# Recognizing an acidic, partly nonpolar surface on a MIP18 family-like protein

The site on this MIP18 family-like domain-containing protein combines helices with a proline-containing loop, and mixes acidic side chains with aromatic and small nonpolar ones. A binder must cover the nonpolar parts while compensating any polar groups it takes out of water.

Target sequence: MNTSKNDEKPDAREGIVHSSIPPEEVARLSDDIISALKTVYDPEIPADIFELGLIYKVDIEDDRMVKIMMTLTAPGCPVAGEMPGWVENAVGSVEGVSGVQVEMTFDPPWTPDRMSEEAQVSIGWY

Starting minibinder, 78 residues: MRLPELVVEALERVFPGEPEVVERLAREVLERARREGRIEAAINELRNFLASSEPFADRKPENYERAKELLRELEAAR

Modelled complex:
């Protein structure tokens, strides 16, 4: 059982994780990170990567490092190498973020049904 | 609503929205940014949008140009 520097009790991987970041600040960070992600557009579909469902996971660590797991609409897209940089720049500019790590994954593969209804309308996908 | 969220609302209208809606939201962004004096996040958001969406600019050229103009206005207000 490892010590929990930020917890009142040892343990507890089963249920309760204390964050050293106050809950209101986590909520603000989450909102601002989502806003930042909505500024980044996909190179193939004219909608932002958050509404397209390309973001699989966002974790805000206790040290305010933000870890993002995301995908692309197509693995062979020529600008795929630029996308992590755009995401790092957008999220890294959020006040209070100490760093950004972007992990690209293609498992599960993205499908169009992950798009929000708003994204489907904005691109004419009915 | 905080300024970054208002910027995103304006950007969400660039491709699906009518020019008058984009114009109204862009003016509101600028007015709010001038009043609050904290605009760097808004500038970064617009730069990200313009860079990543440039391949689609011809789909709504008037709206895309309005977003570019908003960036210039924000930079001047800094």
């Amino acid at each position: 059982m490892n010590t929990s520097k930020n917890d009142e009790k040892p343990d507890a991987r089963e249920g309760i994780v204390h964050s050293s970041i106050p809950p209101e600040e986590v909520a603000r960070l989450s909102d601002d990170i989502i806003s930042a992600l909505k500024t980044v557009y996909d190179p193939e579909i004219p909608a932002d990567i958050f509404e397209l469902g390309l973001i699989y996971k966002v974790d805000i660590e206790d040290d305010r490092m933000v870890k993002i797991m995301m995908t692309l609409t197509a693995p062979g897209c020529p600008v795929a190498g630029e996308m992590p940089g755009w995401v790092e720049n957008a999220v890294g500019s959020v006040e209070g973020v100490s760093g950004v790590q972007v992990e690209m994954t293609f498992d599960p593969p993205w499908t169009p049904d992950r798009m929000s209804e708003e994204a489907q309308v904005s691109i004419g996908w009915y | 609503m905080r300024l970054p969220e208002l910027v995103v609302e304006a950007l969400e209208r660039v491709f699906p929205g009518e020019p008058e809606v984009v114009e109204r939201l862009a003016r509101e962004v600028l007015e709010r940014a001038r009043r609050e004096g904290r605009i760097e996040a808004a500038i970064n958001e617009l730069r990200n949008f313009l860079a990543s969406s440039e391949p689609f600019a011809d789909r709504k050229p008037e709206n895309y140009e309005r977003a570019k103009e908003l960036l210039r206005e924000l930079e001047a207000a800094r």

All structures and binding effects here are computed, and none is measured experimentally. Each candidate carries replacements in the binder and is compared with the reference, the best design up to that point.

## 1. Near the amino terminus

R2P is predicted to be strongly deleterious. Binder Arg2, in a loop, forms a salt bridge with target Asp32, which proline cannot do. The candidate has no reliable docked structure, so blaming the lost ion pair is an inference.

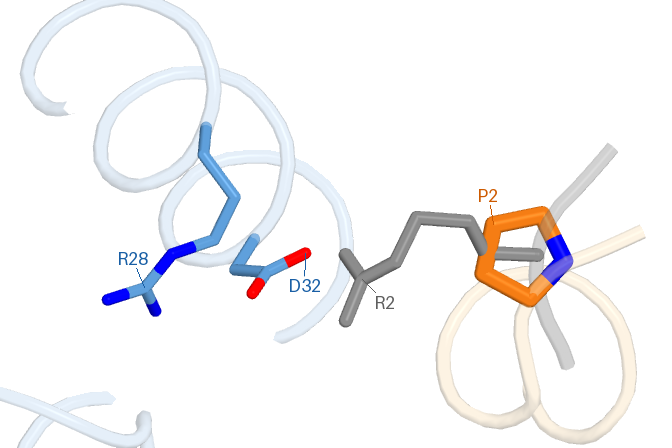
R2P near target Arg28 and Asp32, with the old side chain gray, the new one orange and target residues blue. Throughout, dashed lines are the polar contacts of just the one model drawn; the discussion ignores those that don't recur across predictions.

## 2. The loop after helix 3

F56Y with R59K ranks lower. In the reference, binder Phe56 lies along the target loop from Pro43 to Pro46, and binder Arg59 also meets Pro46. The new complex is too uncertain to show how either replacement behaves.

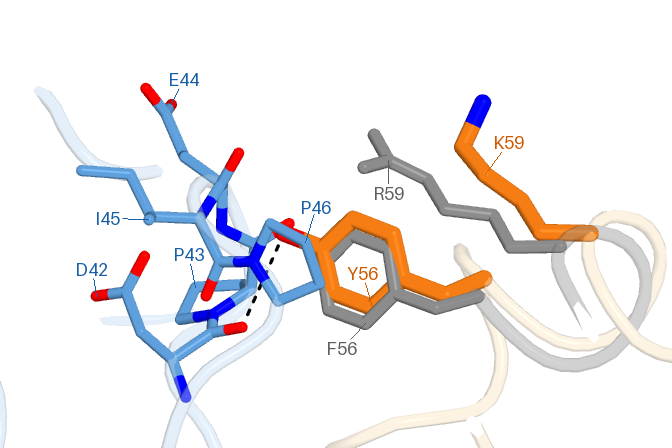
F56Y and R59K beside target Asp42 through Pro46.

## 3. Helix 1 and the loop

With V7I, F15L and F56Y, predicted binding is greatly improved, and this candidate becomes the reference. Binder Tyr56 still covers the target's Pro43 and Pro46, and adds hydrogen bonds to its backbone from Asp42 to Ile45. A hydroxyl on a ring plausibly suits this loop, serving both its polar and nonpolar atoms.

In helix 1, Leu15 keeps phenylalanine's contact with target Tyr41, while position 7 has no persistent partner before or after. Credit cannot be divided, and candidate 2 shows that Tyr56 does not guarantee a gain.

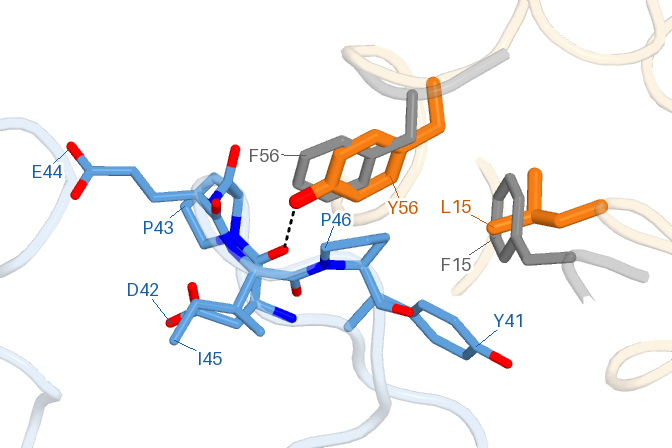
F56Y and F15L beside target Tyr41 through Pro46.

## 4. Positions 11 and 49

L11I with F49Y scores far below the reference. Binder Leu11 in helix 1 rests on target Thr39, and Phe49 in helix 3 on target Tyr41. Shifted branching or an added hydroxyl could disturb this packing, but no dependable binding geometry emerges.

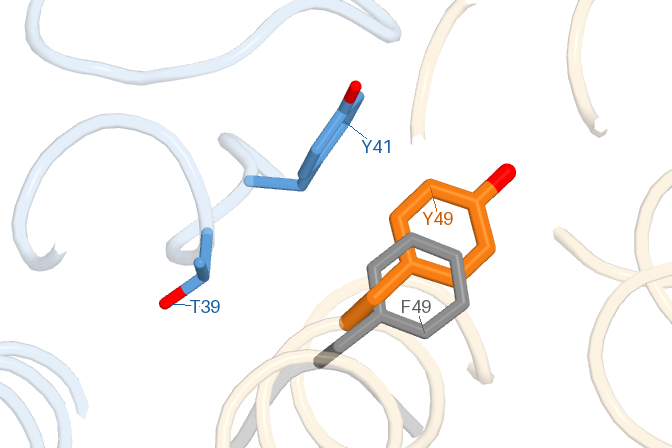
F49Y near target Thr39 and Tyr41.

## 5. Position 16

P16E is predicted to be beneficial and is carried forward. Binder Pro16 has no lasting target contact, whereas glutamate reaches from helix 1 to hydrogen-bond with target Ser122. That bond may explain the gain, although removing a helical proline could also help. Binder Asn44 loses its packing against target Ser93.

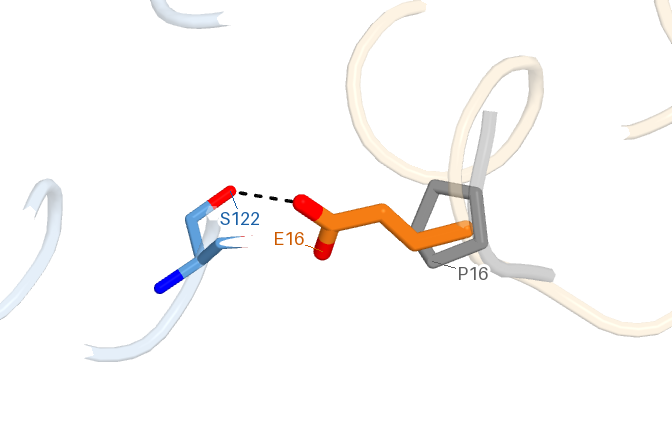
P16E near target Ser122.

## 6. Positions 38 and 56

R38M with Y56Q is predicted to weaken binding greatly. In helix 3, methionine gives up binder Arg38's salt bridge to target Glu95. Gln56 retains only contact with target Pro46, losing tyrosine's backbone hydrogen bonds. Polarity without the ring seems insufficient, though either loss could contribute.

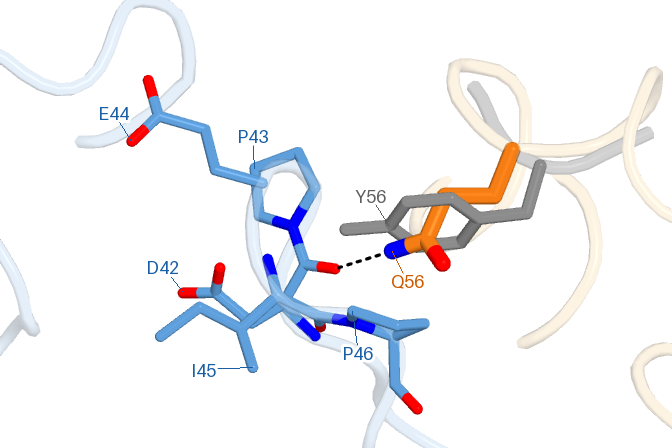
Y56Q beside target Asp42 through Pro46.

## 7. Positions 5, 51 and 53

E5K, A51L and S53G together rank much lower, without a trustworthy bound arrangement. In the reference, binder Glu5 grazes target Ser35, while Ala51 and Ser53 in helix 3 meet target Trp86 and Tyr41, respectively. Leucine might crowd the tryptophan, and glycine might loosen the helix.

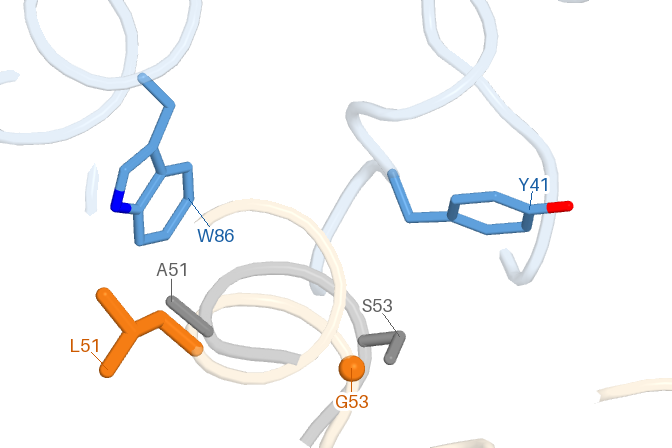
A51L and S53G, overlaid on the reference pose, near target Tyr41 and Trp86.

## 8. Position 49

F49L alone sharply reduces predicted binding. Binder Leu49 still touches target Tyr41 and adds a backbone hydrogen bond with Thr39, but binder Pro55 and Tyr56 lose packing on target Pro43 and Asp42, respectively. Since the tyrosine variant also fares poorly, phenylalanine's particular shape may help seat the binder.

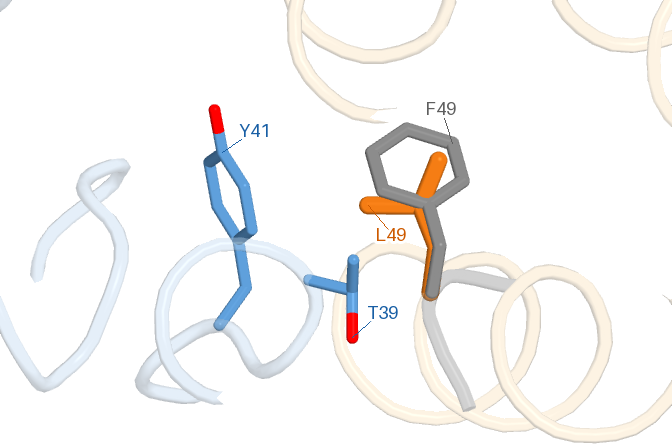
F49L near target Thr39 and Tyr41.

## 9. Positions 2 and 53

R2H with S53L scores far lower, and its placement on the target is unresolved. Histidine, short and mostly uncharged, is a poor substitute for binder Arg2 opposite target Asp32. Leucine may be too bulky where binder Ser53 meets target Tyr41.

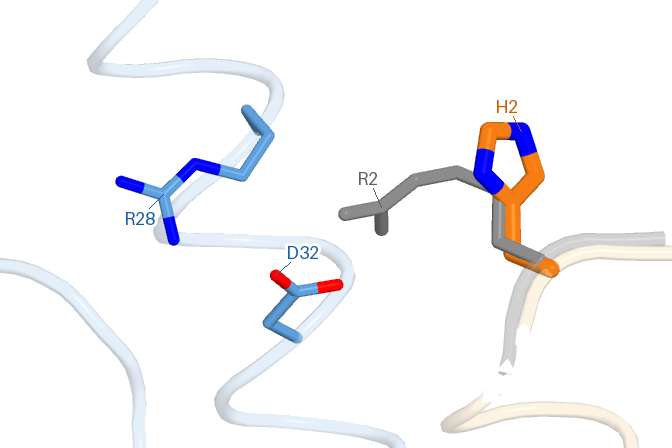
R2H, overlaid on the reference pose, near target Arg28 and Asp32.

## 10. Positions 4, 16 and 48

The combination of P4E, E16L and N48L is predicted to be highly deleterious. Binder Leu48 turns asparagine's glancing contacts into packing on target Trp86, Asn89 and Ala90. However, Glu4 loses proline's contact with target Asp32, perhaps through charge repulsion, and Leu16 touches target Ser122 without hydrogen bonding. The binder's salt bridge to Glu95 also disappears.

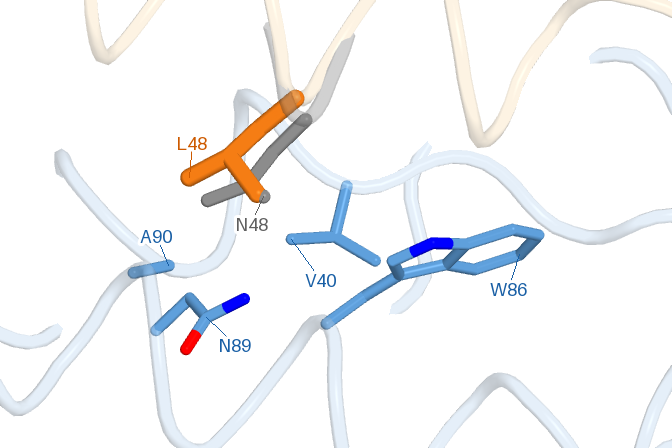
N48L among target Val40, Trp86, Asn89 and Ala90.

## 11. Positions 5, 8 and 52

E5H, V8S and S52Y rank far below the reference and yield no credible docking. Binder Glu5 is peripheral, but Val8 lies against target Ser35 and Lys38. Binder Ser52 nestles among target Val40, Tyr41 and Trp86, hydrogen-bonding to the Tyr41 backbone. Tyrosine may overfill that space, while serine offers less packing surface than valine.

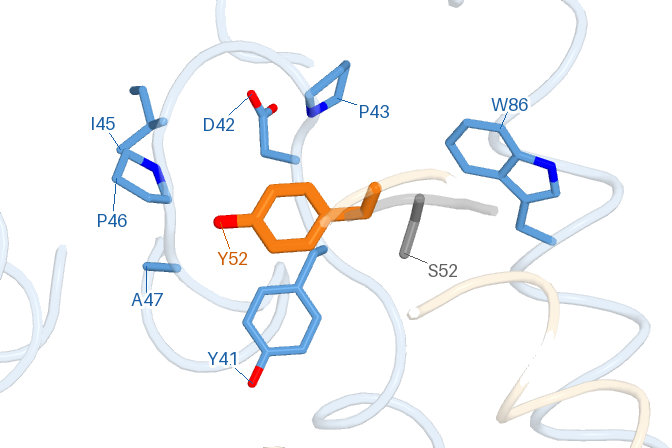
S52Y near target Tyr41, Trp86 and adjacent loop residues.

## 12. Positions 16 and 51

E16L with A51G is predicted to weaken binding. Binder Leu16 cannot keep the hydrogen bond to target Ser122, and Gly51 lacks the methyl group that rests on target Trp86. Both contacts become marginal, and either may account for the decline.

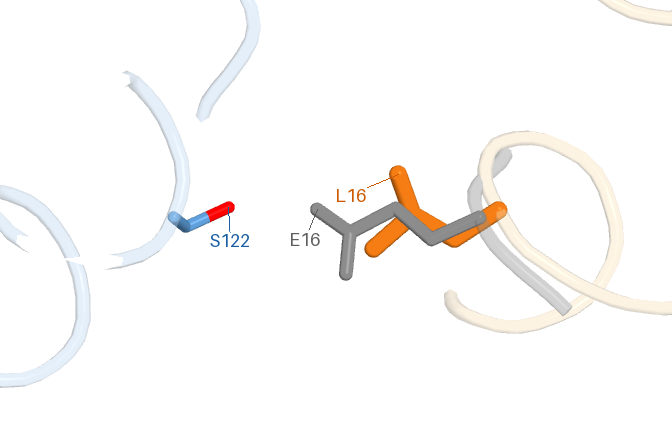
E16L near target Ser122.

## 13. Positions 12 and 45

E12R with E45L ranks higher and becomes the reference. In helix 1, arginine removes a negative charge near target Asp48, while only brushing target Tyr41 and Glu118. In helix 3, binder Leu45 extends glutamate's contact with target Thr39 to Ala36 and Ala90, whose methyl groups suit a nonpolar partner. Relieved repulsion and broader packing may both help, even though binder Arg38 loses its salt bridge to target Glu95.

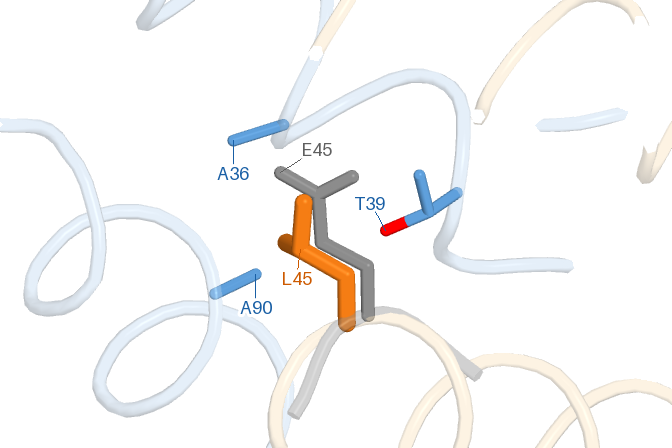
E45L against target Ala36, Thr39 and Ala90.

## 14. Positions 2, 38 and 41

With R2I, R38F and A41V, predicted binding is much reduced. Binder Ile2 loses the salt bridge to target Asp32. Phe38 loses arginine's hydrogen bond to the target's Ser93 backbone and scarcely reaches Glu95. Binder Val41, like alanine, only skims Ser93. Polar interactions appear to be surrendered for little packing in return.

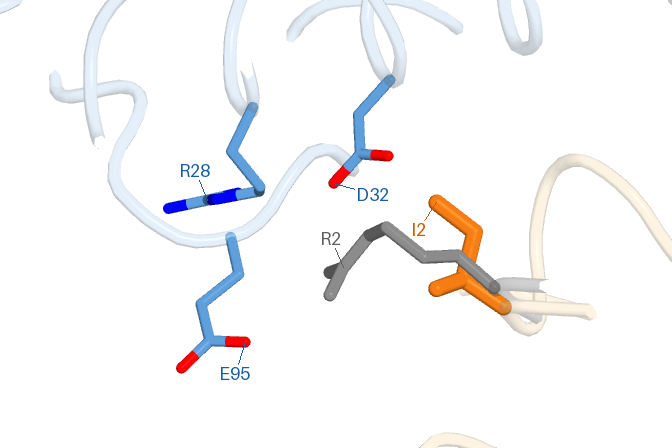
R2I shown with target Arg28, Asp32 and Glu95.

## 15. Positions 12 and 45

R12Y with L45K scores below the reference. Binder position 12 remains at the fringe, while Lys45 keeps target Thr39 but loses Ala36 and Ala90. Charge probably suits this patch poorly, and new hydrogen bonds from binder Asn44 to target Asn89 do not make up the difference.

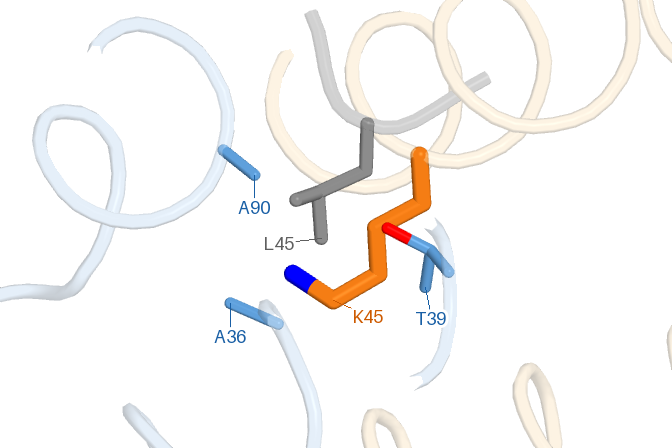
L45K near target Ala36, Thr39 and Ala90.

## 16. Positions 15, 45 and 55

L15Y, L45N and P55T are jointly predicted to be deleterious. Binder Tyr15 largely loses leucine's contact with target Tyr41, and Thr55 exchanges packing on target Pro43 for a hydrogen bond to its backbone. Asn45, like glutamate and lysine, packs only against target Thr39, consistent with a nonpolar preference there.

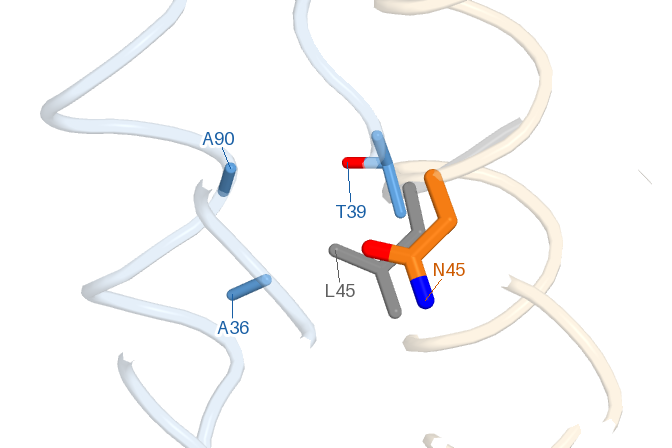
L45N near target Ala36, Thr39 and Ala90.

## 17. Positions 2, 44 and 55

R2K, N44M and P55K together rank lower. Binder Lys2 preserves the salt bridge to target Asp32 but lacks arginine's packing. Met44 trades a hydrogen bond to target Ser93 for packing on it and Asn89. Lys55 replaces packing on target Pro43 with a bond to its backbone and a salt bridge to Glu44. Binder Arg38 and Asn48 also lose hydrogen bonds, so the contacts identify no single cause.

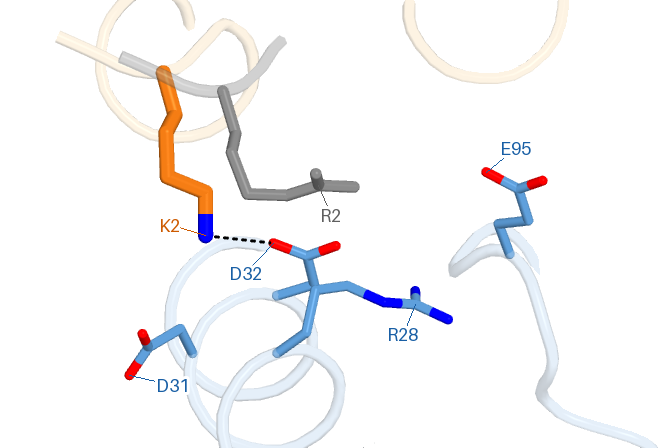
R2K shown with target Arg28, Asp31, Asp32 and Glu95.

## What the predictions favor

Candidate 13 is the best design overall and ranks far above the start, with a confidently modelled interface. It carries V7I, E12R, F15L, P16E, E45L and F56Y.

Its sequence: MRLPELIVEALRRVLEGEPEVVERLAREVLERARREGRIEAAINLLRNFLASSEPYADRKPENYERAKELLRELEAAR

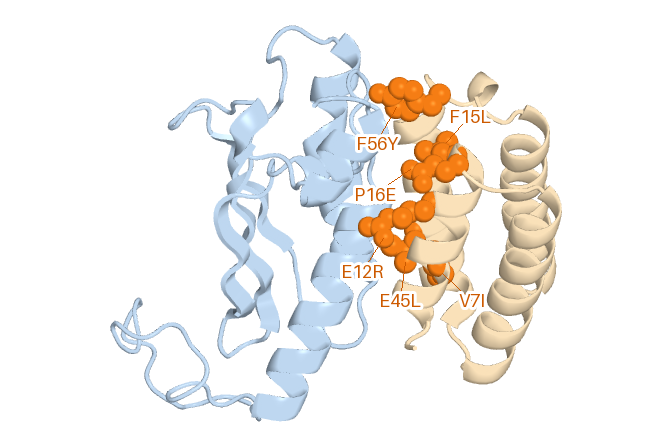
The final complex, with the target pale blue, the binder pale orange and side chains that differ from the start as orange spheres.

Single replacements give the clearest evidence. The predictions favor binder Arg2 opposite target Asp32, Phe49 against target Tyr41, and glutamate at binder position 16 within hydrogen-bonding reach of target Ser122.

Combined replacements suggest the rest. The target's Asp42 to Pro46 loop appears to want Tyr56, offering both a ring and a hydroxyl. Its Ala36, Thr39 and Ala90 patch suits Leu45, and its Tyr41 accepts Leu15. Small side chains at binder positions 51 to 53 fit around target Trp86 and Tyr41, while binder Arg38 supplies a hydrogen bond to the target's Ser93 backbone.

The predictions argue for avoiding bulk or glycine at binder positions 51 to 53, polar side chains at 45, loss of the positive charge at 2, and possibly negative charge at 4 or 12, near target aspartates.